Biochemist: A loop phenylalanine, with charged residues close by, stands out at this site on a YokE-like PH domain-containing protein from Microbispora.

The target sequence is: MPLPSTVRERCRPFLDPDEVLHYLFPAYTQGANFIFAVTDRTITILHCGAFNRDRPKGVYARLPRATRIGPVNTNLDPVFRCNGMGYRVDDQYVSTILAADAEIAGAPVLPPDPEWET

The starting binder, an antibody Fv, is: VH: QVQLVESGGGLVQPGGSLRLSCAASGLTISDDSMNWVRQAPGKGLEWVSVINYMGYINYADSVKGRFTISRHNSKNTLYLEMNSLRPEDTAVYYCARYENGPYEPTWVWGQGTTVTVSS VL: DIQLTQSPSSLSASVGDRVTITCQASQDILDDLNWYQQKPGKAPKLLIYDASELLTGVPSRFSASGSGTDFTFTISSLQPEDIATYYCQHDGYFFEPRLTFGGGTKVEIK

Folding the sequences together gives this model.
């Protein structure tokens, strides 16, 4: 389920006025709450403090859009590592992360299937 | 109809132990962060401890090593086990839940339970 | 650790007066500051969040402003039911979740 429009509106002030917001998802690590805002130009990681999961308080990190968010490990609760930090994410947002990574312009092309996958 | 009700307070000698309970109704304690906050007589509010929905736990320095927060999800009850009690632990103890919503935050507080540590 | 210093610690004012309370943070906390009202024998009640946002149902005579380190809480026209102690409060940073409260301001009617 996408985050409510009120949460989206709270995130907009932390982005450049002309950035186009494509994806928005919450993530968690070590008692802290974050929102990942994926735009046409950046991946902006907003921190929400310990108790305000829907209320961004400031920018934790701002990364180039070409930064990969995944892979997401789904063996247990879904987890990924980004910008040197491990995050947990709700199941419903795993596909959001995959979609965001699939859209990276200039991302490394996967090698031919048989020679790499197994 | 959301409610938090603390219990287990009382009079105890220095060095003693107590376990406080916070029973929840109208909400599920494992869905968000649960806190203990205390207030000594005539004093301000002091945060004591938190357990969040992921099981992450933190304590105020003044109680670390002596107090243990826990929860029992099927009983929908938060606990604070207090050991090695000191006179300065005398306070009203509140459990509190921060409740995120799509529009505005809310805090749900219990009415408190009183702990008195004295000879 | 972030510390919150409230001023004054107590005040007396007449019904209808403007009351102003300040809260100073030991470091920049942006707009991450809340204001609570606590009446004797009762649990605290949230009035204002994110420095200036009035919670639904809170009377409009309450307001607040500020950002960074300096915050102000105002009652534009003090009413008898506003007798209470008021607290500013900040959530913790990043990986150290905690609630930090100011020392409180006791408001009385003279």
């Amino acid at each position: 389920m996408p985050l409510p429009s009120t949460v989206r509106e709270r995130c907009r002030p932390f982005l450049d006025p002309d950035e186009v917001l494509h994806y928005l998802f919450p993530a968690y690590t070590q008692g802290a709450n974050f929102i990942f805002a994926v735009t046409d130009r950046t991946i902006t990681i907003l921190h929400c403090g310990a108790f305000n999961r829907d209320r961004p308080k400031g920018v934790y990190a701002r990364l180039p859009r070409a930064t990969r968010i995944g892979p997401v490990n789904t063996n247990l609760d879904p987890v990924f590592r980004c910008n040197g930090m491990g995050y947990r994410v709700d199941d419903q947002y795993v596909s959001t992360i995959l979609a965001a990574d699939a859209e990276i312009a200039g991302a490394p092309v996967l090698p031919p299937d048989p020679e790499w996958e197994t | 109809q959301v409610q938090l009700v603390e219990s287990g307070g009382g009079l105890v000698q220095p060095g003693g132990s107590l376990r406080l309970s916070c029973a929840a109704s109208g909400l599920t304690i494992s869905d968000d962060s649960m806190n203990w906050v205390r207030q000594a007589p005539g004093k301000g509010l002091e945060w004591v401890s938190v357990i969040n929905y992921m099981g992450y736990i933190n304590y105020a320095d003044s109680v670390k090593g002596r107090f243990t927060i826990s929860r029992h999800n099927s009983k929908n009850t938060l606990y604070l086990e207090m050991n090695s009690l000191r006179p300065e632990d005398t306070a009203v103890y509140y459990c509190a839940r921060y409740e995120n919503g799509p529009y505005e935050p809310t805090w749900v507080w219990g009415q408190g339970t009183t702990v008195t540590v004295s000879s | 650790d972030i510390q919150l210093t409230q001023s004054p610690s107590s005040l007396s004012a007449s019904v209808g007066d403007r009351v102003t309370i300040t809260c100073q943070a030991s470091q920049d906390i942006l707009d991450d500051l809340n204001w609570y009202q606590q009446k004797p024998g009762k649990a605290p009640k949230l009035l204002i969040y994110d420095a200036s946002e009035l919670l639904t149902g809170v009377p409009s005579r309450f307001s607040a402003s500020g950002s960074g380190t300096d915050f102000t809480f105002t009652i534009s026209s003090l009413q008898p039911e506003d007798i209470a102690t008021y607290y500013c409060q900040h959530d913790g940073y990043f990986f150290e979740p905690r609630l930090t409260f100011g020392g409180g301001t006791k408001v009385e009617i003279k």

Structural biologist: That is F51. Target residues go unprefixed, while H: and L: mark the binder's heavy and light chains, each numbered sequentially. All structures and binding effects here are computed, with none tested by experiment.

Biochemist: Does H:Y53->M with H:Y56->R, both in CDR-H2, disrupt association with the target?

Structural biologist: Yes, predicted association is disrupted. Two aromatic rings give way to flexible side chains, one positively charged. Neither this candidate nor the starting design docks reliably, so contacts offer no explanation.

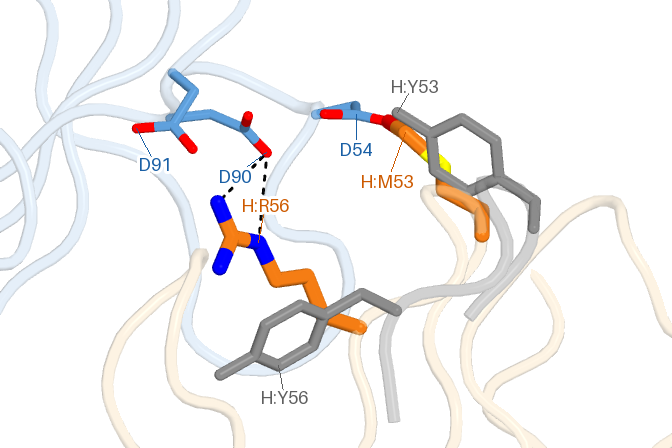
H:Y53->M and H:Y56->R, with the old binder laid onto the new pose, old side chains in gray, new ones in orange and target D54, D90 and D91 in blue. Each close-up shows one of several predicted models, with close polar atoms joined by dashes; the discussion ignores those that don't recur across predictions.

Biochemist: Verdict on H:N100->L in CDR-H3?

Structural biologist: Detrimental, by prediction. A polar amide becomes a hydrocarbon of similar size, but the binder's placement remains too uncertain to say why that hurts.

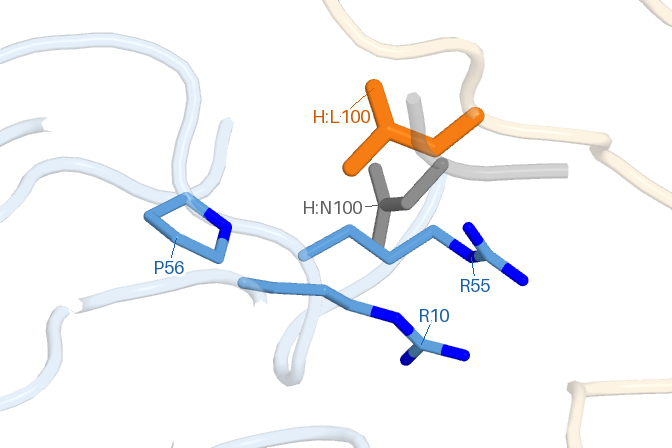
H:N100->L with target R10, R55 and P56, the old binder laid onto the new pose.

Biochemist: Does the candidate with L:F95->P and L:L99->P in CDR-L3 hold on more tightly?

Structural biologist: Seemingly not; its modelled grip loosens. Prolines restrict the backbone and might distort this loop, though there is no dependable pose to check. The starting design stays.

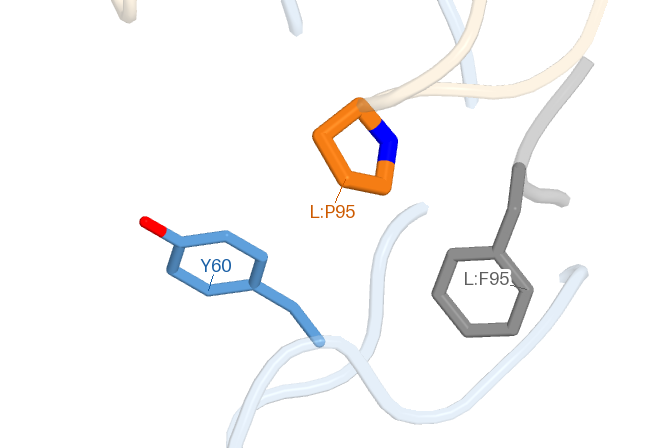
L:F95->P with target Y60, the old binder laid onto the new pose.

Biochemist: Is binding lower or higher after H:G101->D in CDR-H3?

Structural biologist: Far higher, in the prediction, and a definite pose emerges. The aspartate only grazes D54, so direct contact hardly explains the gain. Perhaps replacing a flexible glycine steadies the loop and positions its neighbours. This becomes the best design so far.

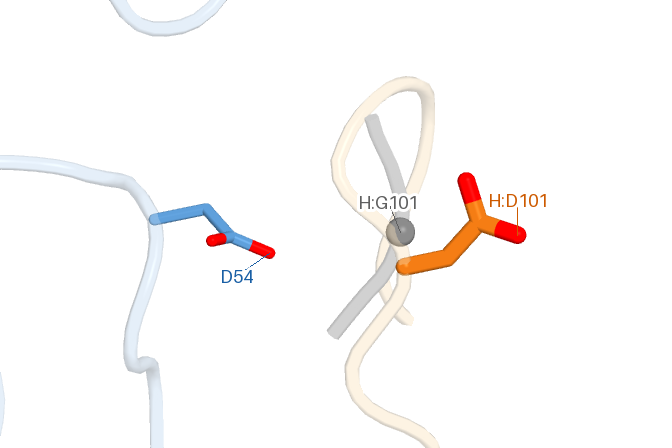
H:G101->D with target D54.

Biochemist: Tighter or looser binding after H:P102->Q, next door?

Structural biologist: Looser, as modelled. The proline rests against P4, and its backbone hydrogen-bonds to T6 and R10 in a target helix. Glutamine keeps only the R10 bond, H:Y103 leaves T6, and nearby hydrogen bonds rearrange. Proline's rigid ring probably holds this stretch against the helix, and it stays.

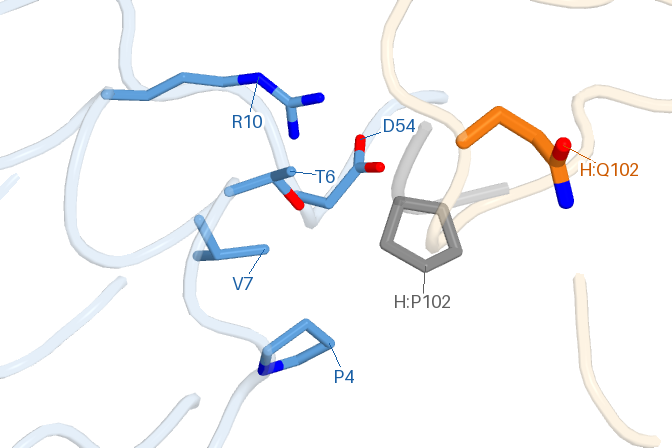
H:P102->Q with target P4, T6, V7, R10 and D54.

Biochemist: Does H:Y98->R with H:P105->F, both in CDR-H3, disrupt association?

Structural biologist: Yes, predicted association is severely disrupted. H:Y98 lies against F51 and N52 and hydrogen-bonds to N52, while H:P105 touches R55. With both replaced, the binder has no reliable placement. A charge beside F51 could be costly, as could a bulky ring in place of proline, but this candidate cannot separate the two.

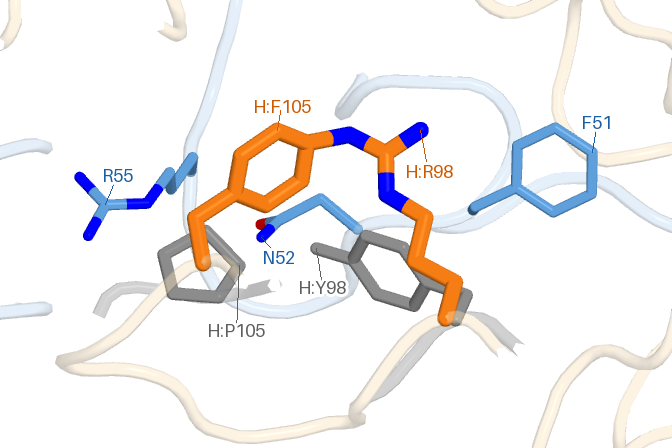
H:Y98->R and H:P105->F with target F51, N52 and R55, the candidate laid onto the earlier design's pose.

Biochemist: Verdict on H:Y53->R in CDR-H2 together with L:F94->P in CDR-L3?

Structural biologist: Beneficial, by prediction, and both carry forward. Like the tyrosine, H:R53 lies against the target's Y28 and R53. It trades a hydrogen bond to N33 for one to Y28 and forms a salt bridge with D90, although it sits near the positive charge of target R53. L:F94 presses on A32, H47 and Y60, whereas proline just brushes A32, H47, G49 and A50.

Elsewhere, H:N52 gains a hydrogen bond to the Q30 backbone and L:P97 meets A50, while some heavy-chain contacts with T6, R53 and R55 disappear. This comparison credits neither replacement alone.

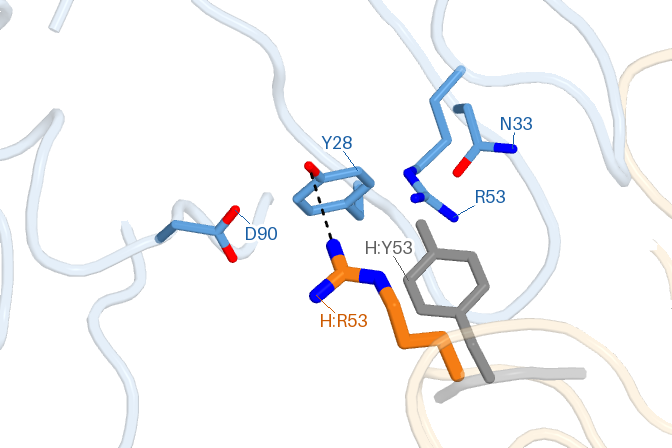
H:Y53->R with target Y28, N33, R53 and D90.

Biochemist: Does the H:N100->K candidate hold on more tightly?

Structural biologist: Seemingly not; its computed grip loosens sharply. The asparagine nestles against target R53 and hydrogen-bonds to that residue's backbone and to D54. Lysine might look like a partner for acidic D54, yet no trustworthy pose remains. The position may need a short amide that can both donate and accept hydrogen bonds.

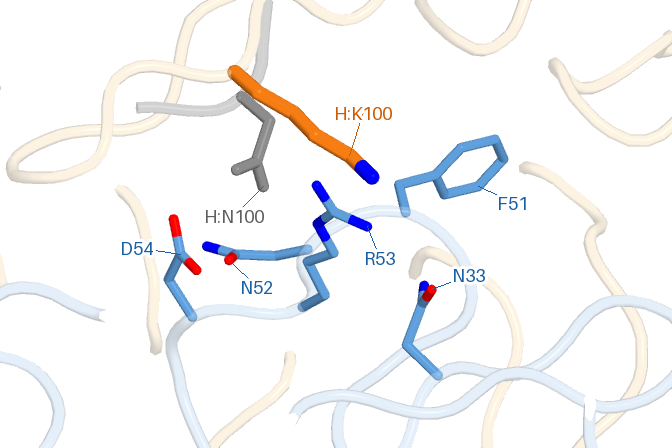
H:N100->K with target N33, F51, N52, R53 and D54.

Biochemist: Is binding lower or higher after H:W107->F in CDR-H3?

Structural biologist: Much lower, in the model. Tryptophan sits against F51, while the smaller phenylalanine makes no consistent target contact. L:P97 also loses F51, H:P102 leaves D54, and the salt bridge from L:D32 to K57 breaks, though L:F95 picks up M85. The larger ring probably completes a pocket for F51 between the two chains.

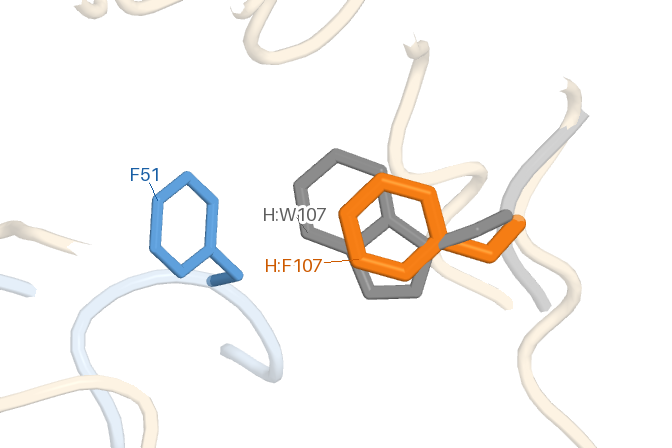
H:W107->F with target F51.

Biochemist: Tighter or looser binding after L:L99->V in CDR-L3?

Structural biologist: Tighter, as predicted, so valine joins the best design so far. Both side chains touch F51, and the salt bridge from H:R53 to D90 is lost, so the contacts do not account for the gain. Possibly the shorter side chain lets F51 settle more comfortably while keeping its surroundings hydrophobic.

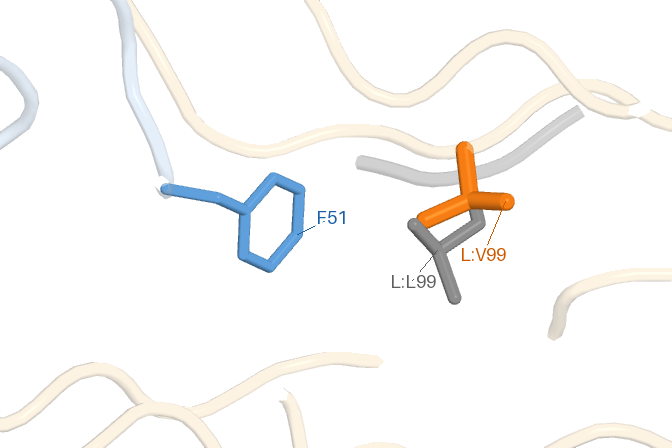
L:L99->V with target F51.

Biochemist: Does H:N100->Y disrupt association?

Structural biologist: Yes, modelled association suffers greatly. In the best design so far, the asparagine hydrogen-bonds to N52, D54 and the backbone of target R53. Tyrosine lies against R53 and D54 but retains only the D54 bond. H:P102 comes away from P4 and D54, and new hydrogen bonds elsewhere to N33, R53 and R55 do not compensate. The ring seems unable to reproduce the amide's close polar fit.

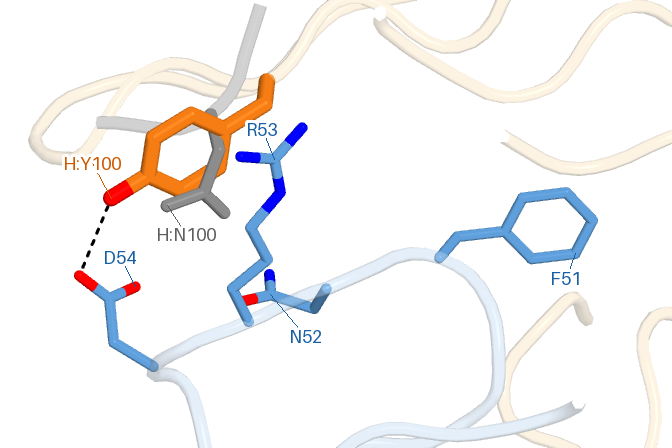
H:N100->Y with target F51, N52, R53 and D54.

Biochemist: Verdict on L:P94->F, restoring the original residue?

Structural biologist: Strongly detrimental, by prediction. Phenylalanine leans on H47 and Y60, making fuller contact than proline does, and L:F95 reaches M85, but H:N100 loses its hydrogen bond to N52. This isolates one half of the earlier pair and shows that proline contributes, plausibly by shaping CDR-L3.

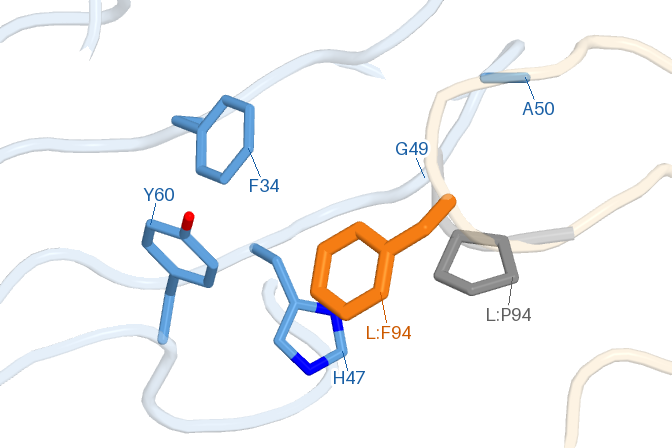
L:P94->F with target F34, H47, G49, A50 and Y60.

Biochemist: Does the candidate combining H:Y56->F and H:N100->G hold on more tightly?

Structural biologist: Seemingly not; its predicted grip is far looser. Either ring at H:56 covers Q30 and G31, whereas glycine gives up all the asparagine's contacts. Packing against target R53, D54 and K57 also thins elsewhere, despite a restored D90 salt bridge and a contact from L:Y49 to R55. I suspect the glycine, given the other replacements there, but neither change is isolated.

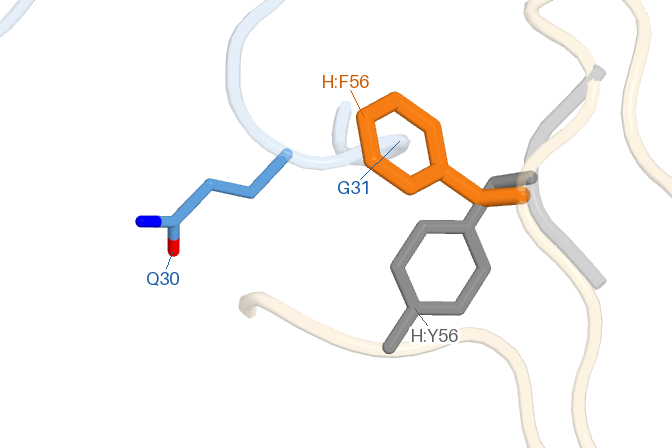
H:Y56->F with target Q30 and G31.

Biochemist: Is binding lower or higher after H:R53->Y, another return to the original?

Structural biologist: Lower, as computed. Tyrosine still contacts the target's Y28 and R53, but hydrogen-bonds to N33 instead of Y28. H:M54 loses Q30, while the H:D31 backbone regains a bond to target R53. So arginine contributes too, despite the nearby like charge and even without the D90 salt bridge. Its bond to Y28 may seat CDR-H2 better.

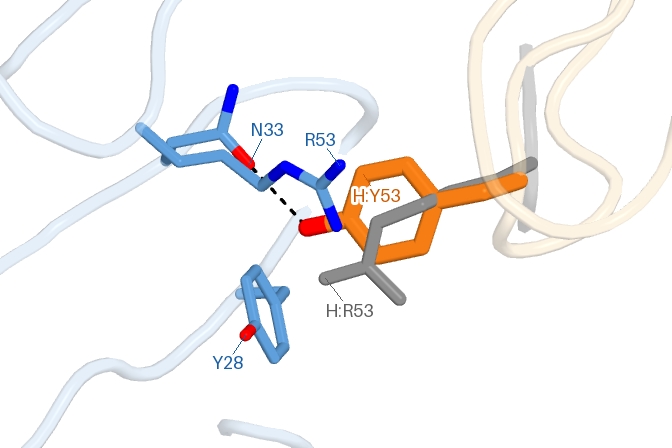
H:R53->Y with target Y28, N33 and R53.

Biochemist: Tighter or looser binding after H:Y98->I?

Structural biologist: Far looser, in the prediction, with no dependable pose left. Tyrosine offers F51 an aromatic ring and N52 a hydrogen bond, and isoleucine's side chain can supply neither. Hydrophobicity alone appears insufficient here, and the earlier candidate with arginine at this position is also consistent with a need for tyrosine.

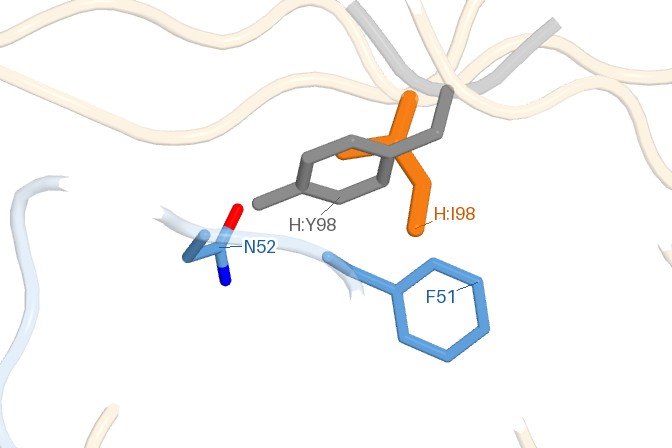
H:Y98->I with target F51 and N52.

Biochemist: Which design comes out best overall?

Structural biologist: The one carrying H:Y53->R, H:G101->D, L:F94->P and L:L99->V. It is predicted to bind far better than the start, with a confidently modelled interface.

Its sequence is: VH: QVQLVESGGGLVQPGGSLRLSCAASGLTISDDSMNWVRQAPGKGLEWVSVINRMGYINYADSVKGRFTISRHNSKNTLYLEMNSLRPEDTAVYYCARYENDPYEPTWVWGQGTTVTVSS VL: DIQLTQSPSSLSASVGDRVTITCQASQDILDDLNWYQQKPGKAPKLLIYDASELLTGVPSRFSASGSGTDFTFTISSLQPEDIATYYCQHDGYPFEPRVTFGGGTKVEIK

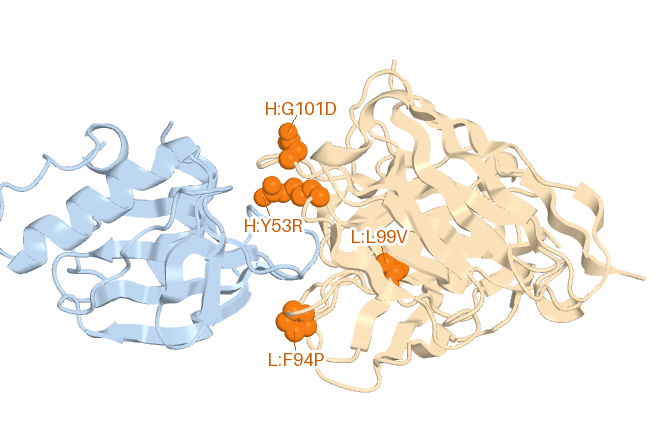
The whole final complex, with the target pale blue, the binder pale orange and side chains that differ from the start as orange spheres.

Biochemist: What does this target want from a binder?

Structural biologist: The predictions favor enclosing F51 between both chains, with large aromatics at H:Y98 and H:W107 and compact hydrophobic residues at H:V50, L:P97 and L:V99. Beside that pocket, they favor the small amide of H:N100 for hydrogen bonding along N52, R53 and D54.

The target's basic residues meet acidic partners in the model: R53 pairs with H:D32, R55 with L:D50, and K57 with L:D31, L:D32 and L:D50, though no candidate replaces those acids. H:R53, H:M54 and H:Y56 cover the patch around Y28 and Q30, and L:F95 lies against F34 and Y60. H:D101, H:P102 and L:P94 are also favored, probably in part for loop shape.

The predictions argue against shrinking the aromatics around F51, replacing H:N100, or trading those prolines for larger side chains merely to add contact.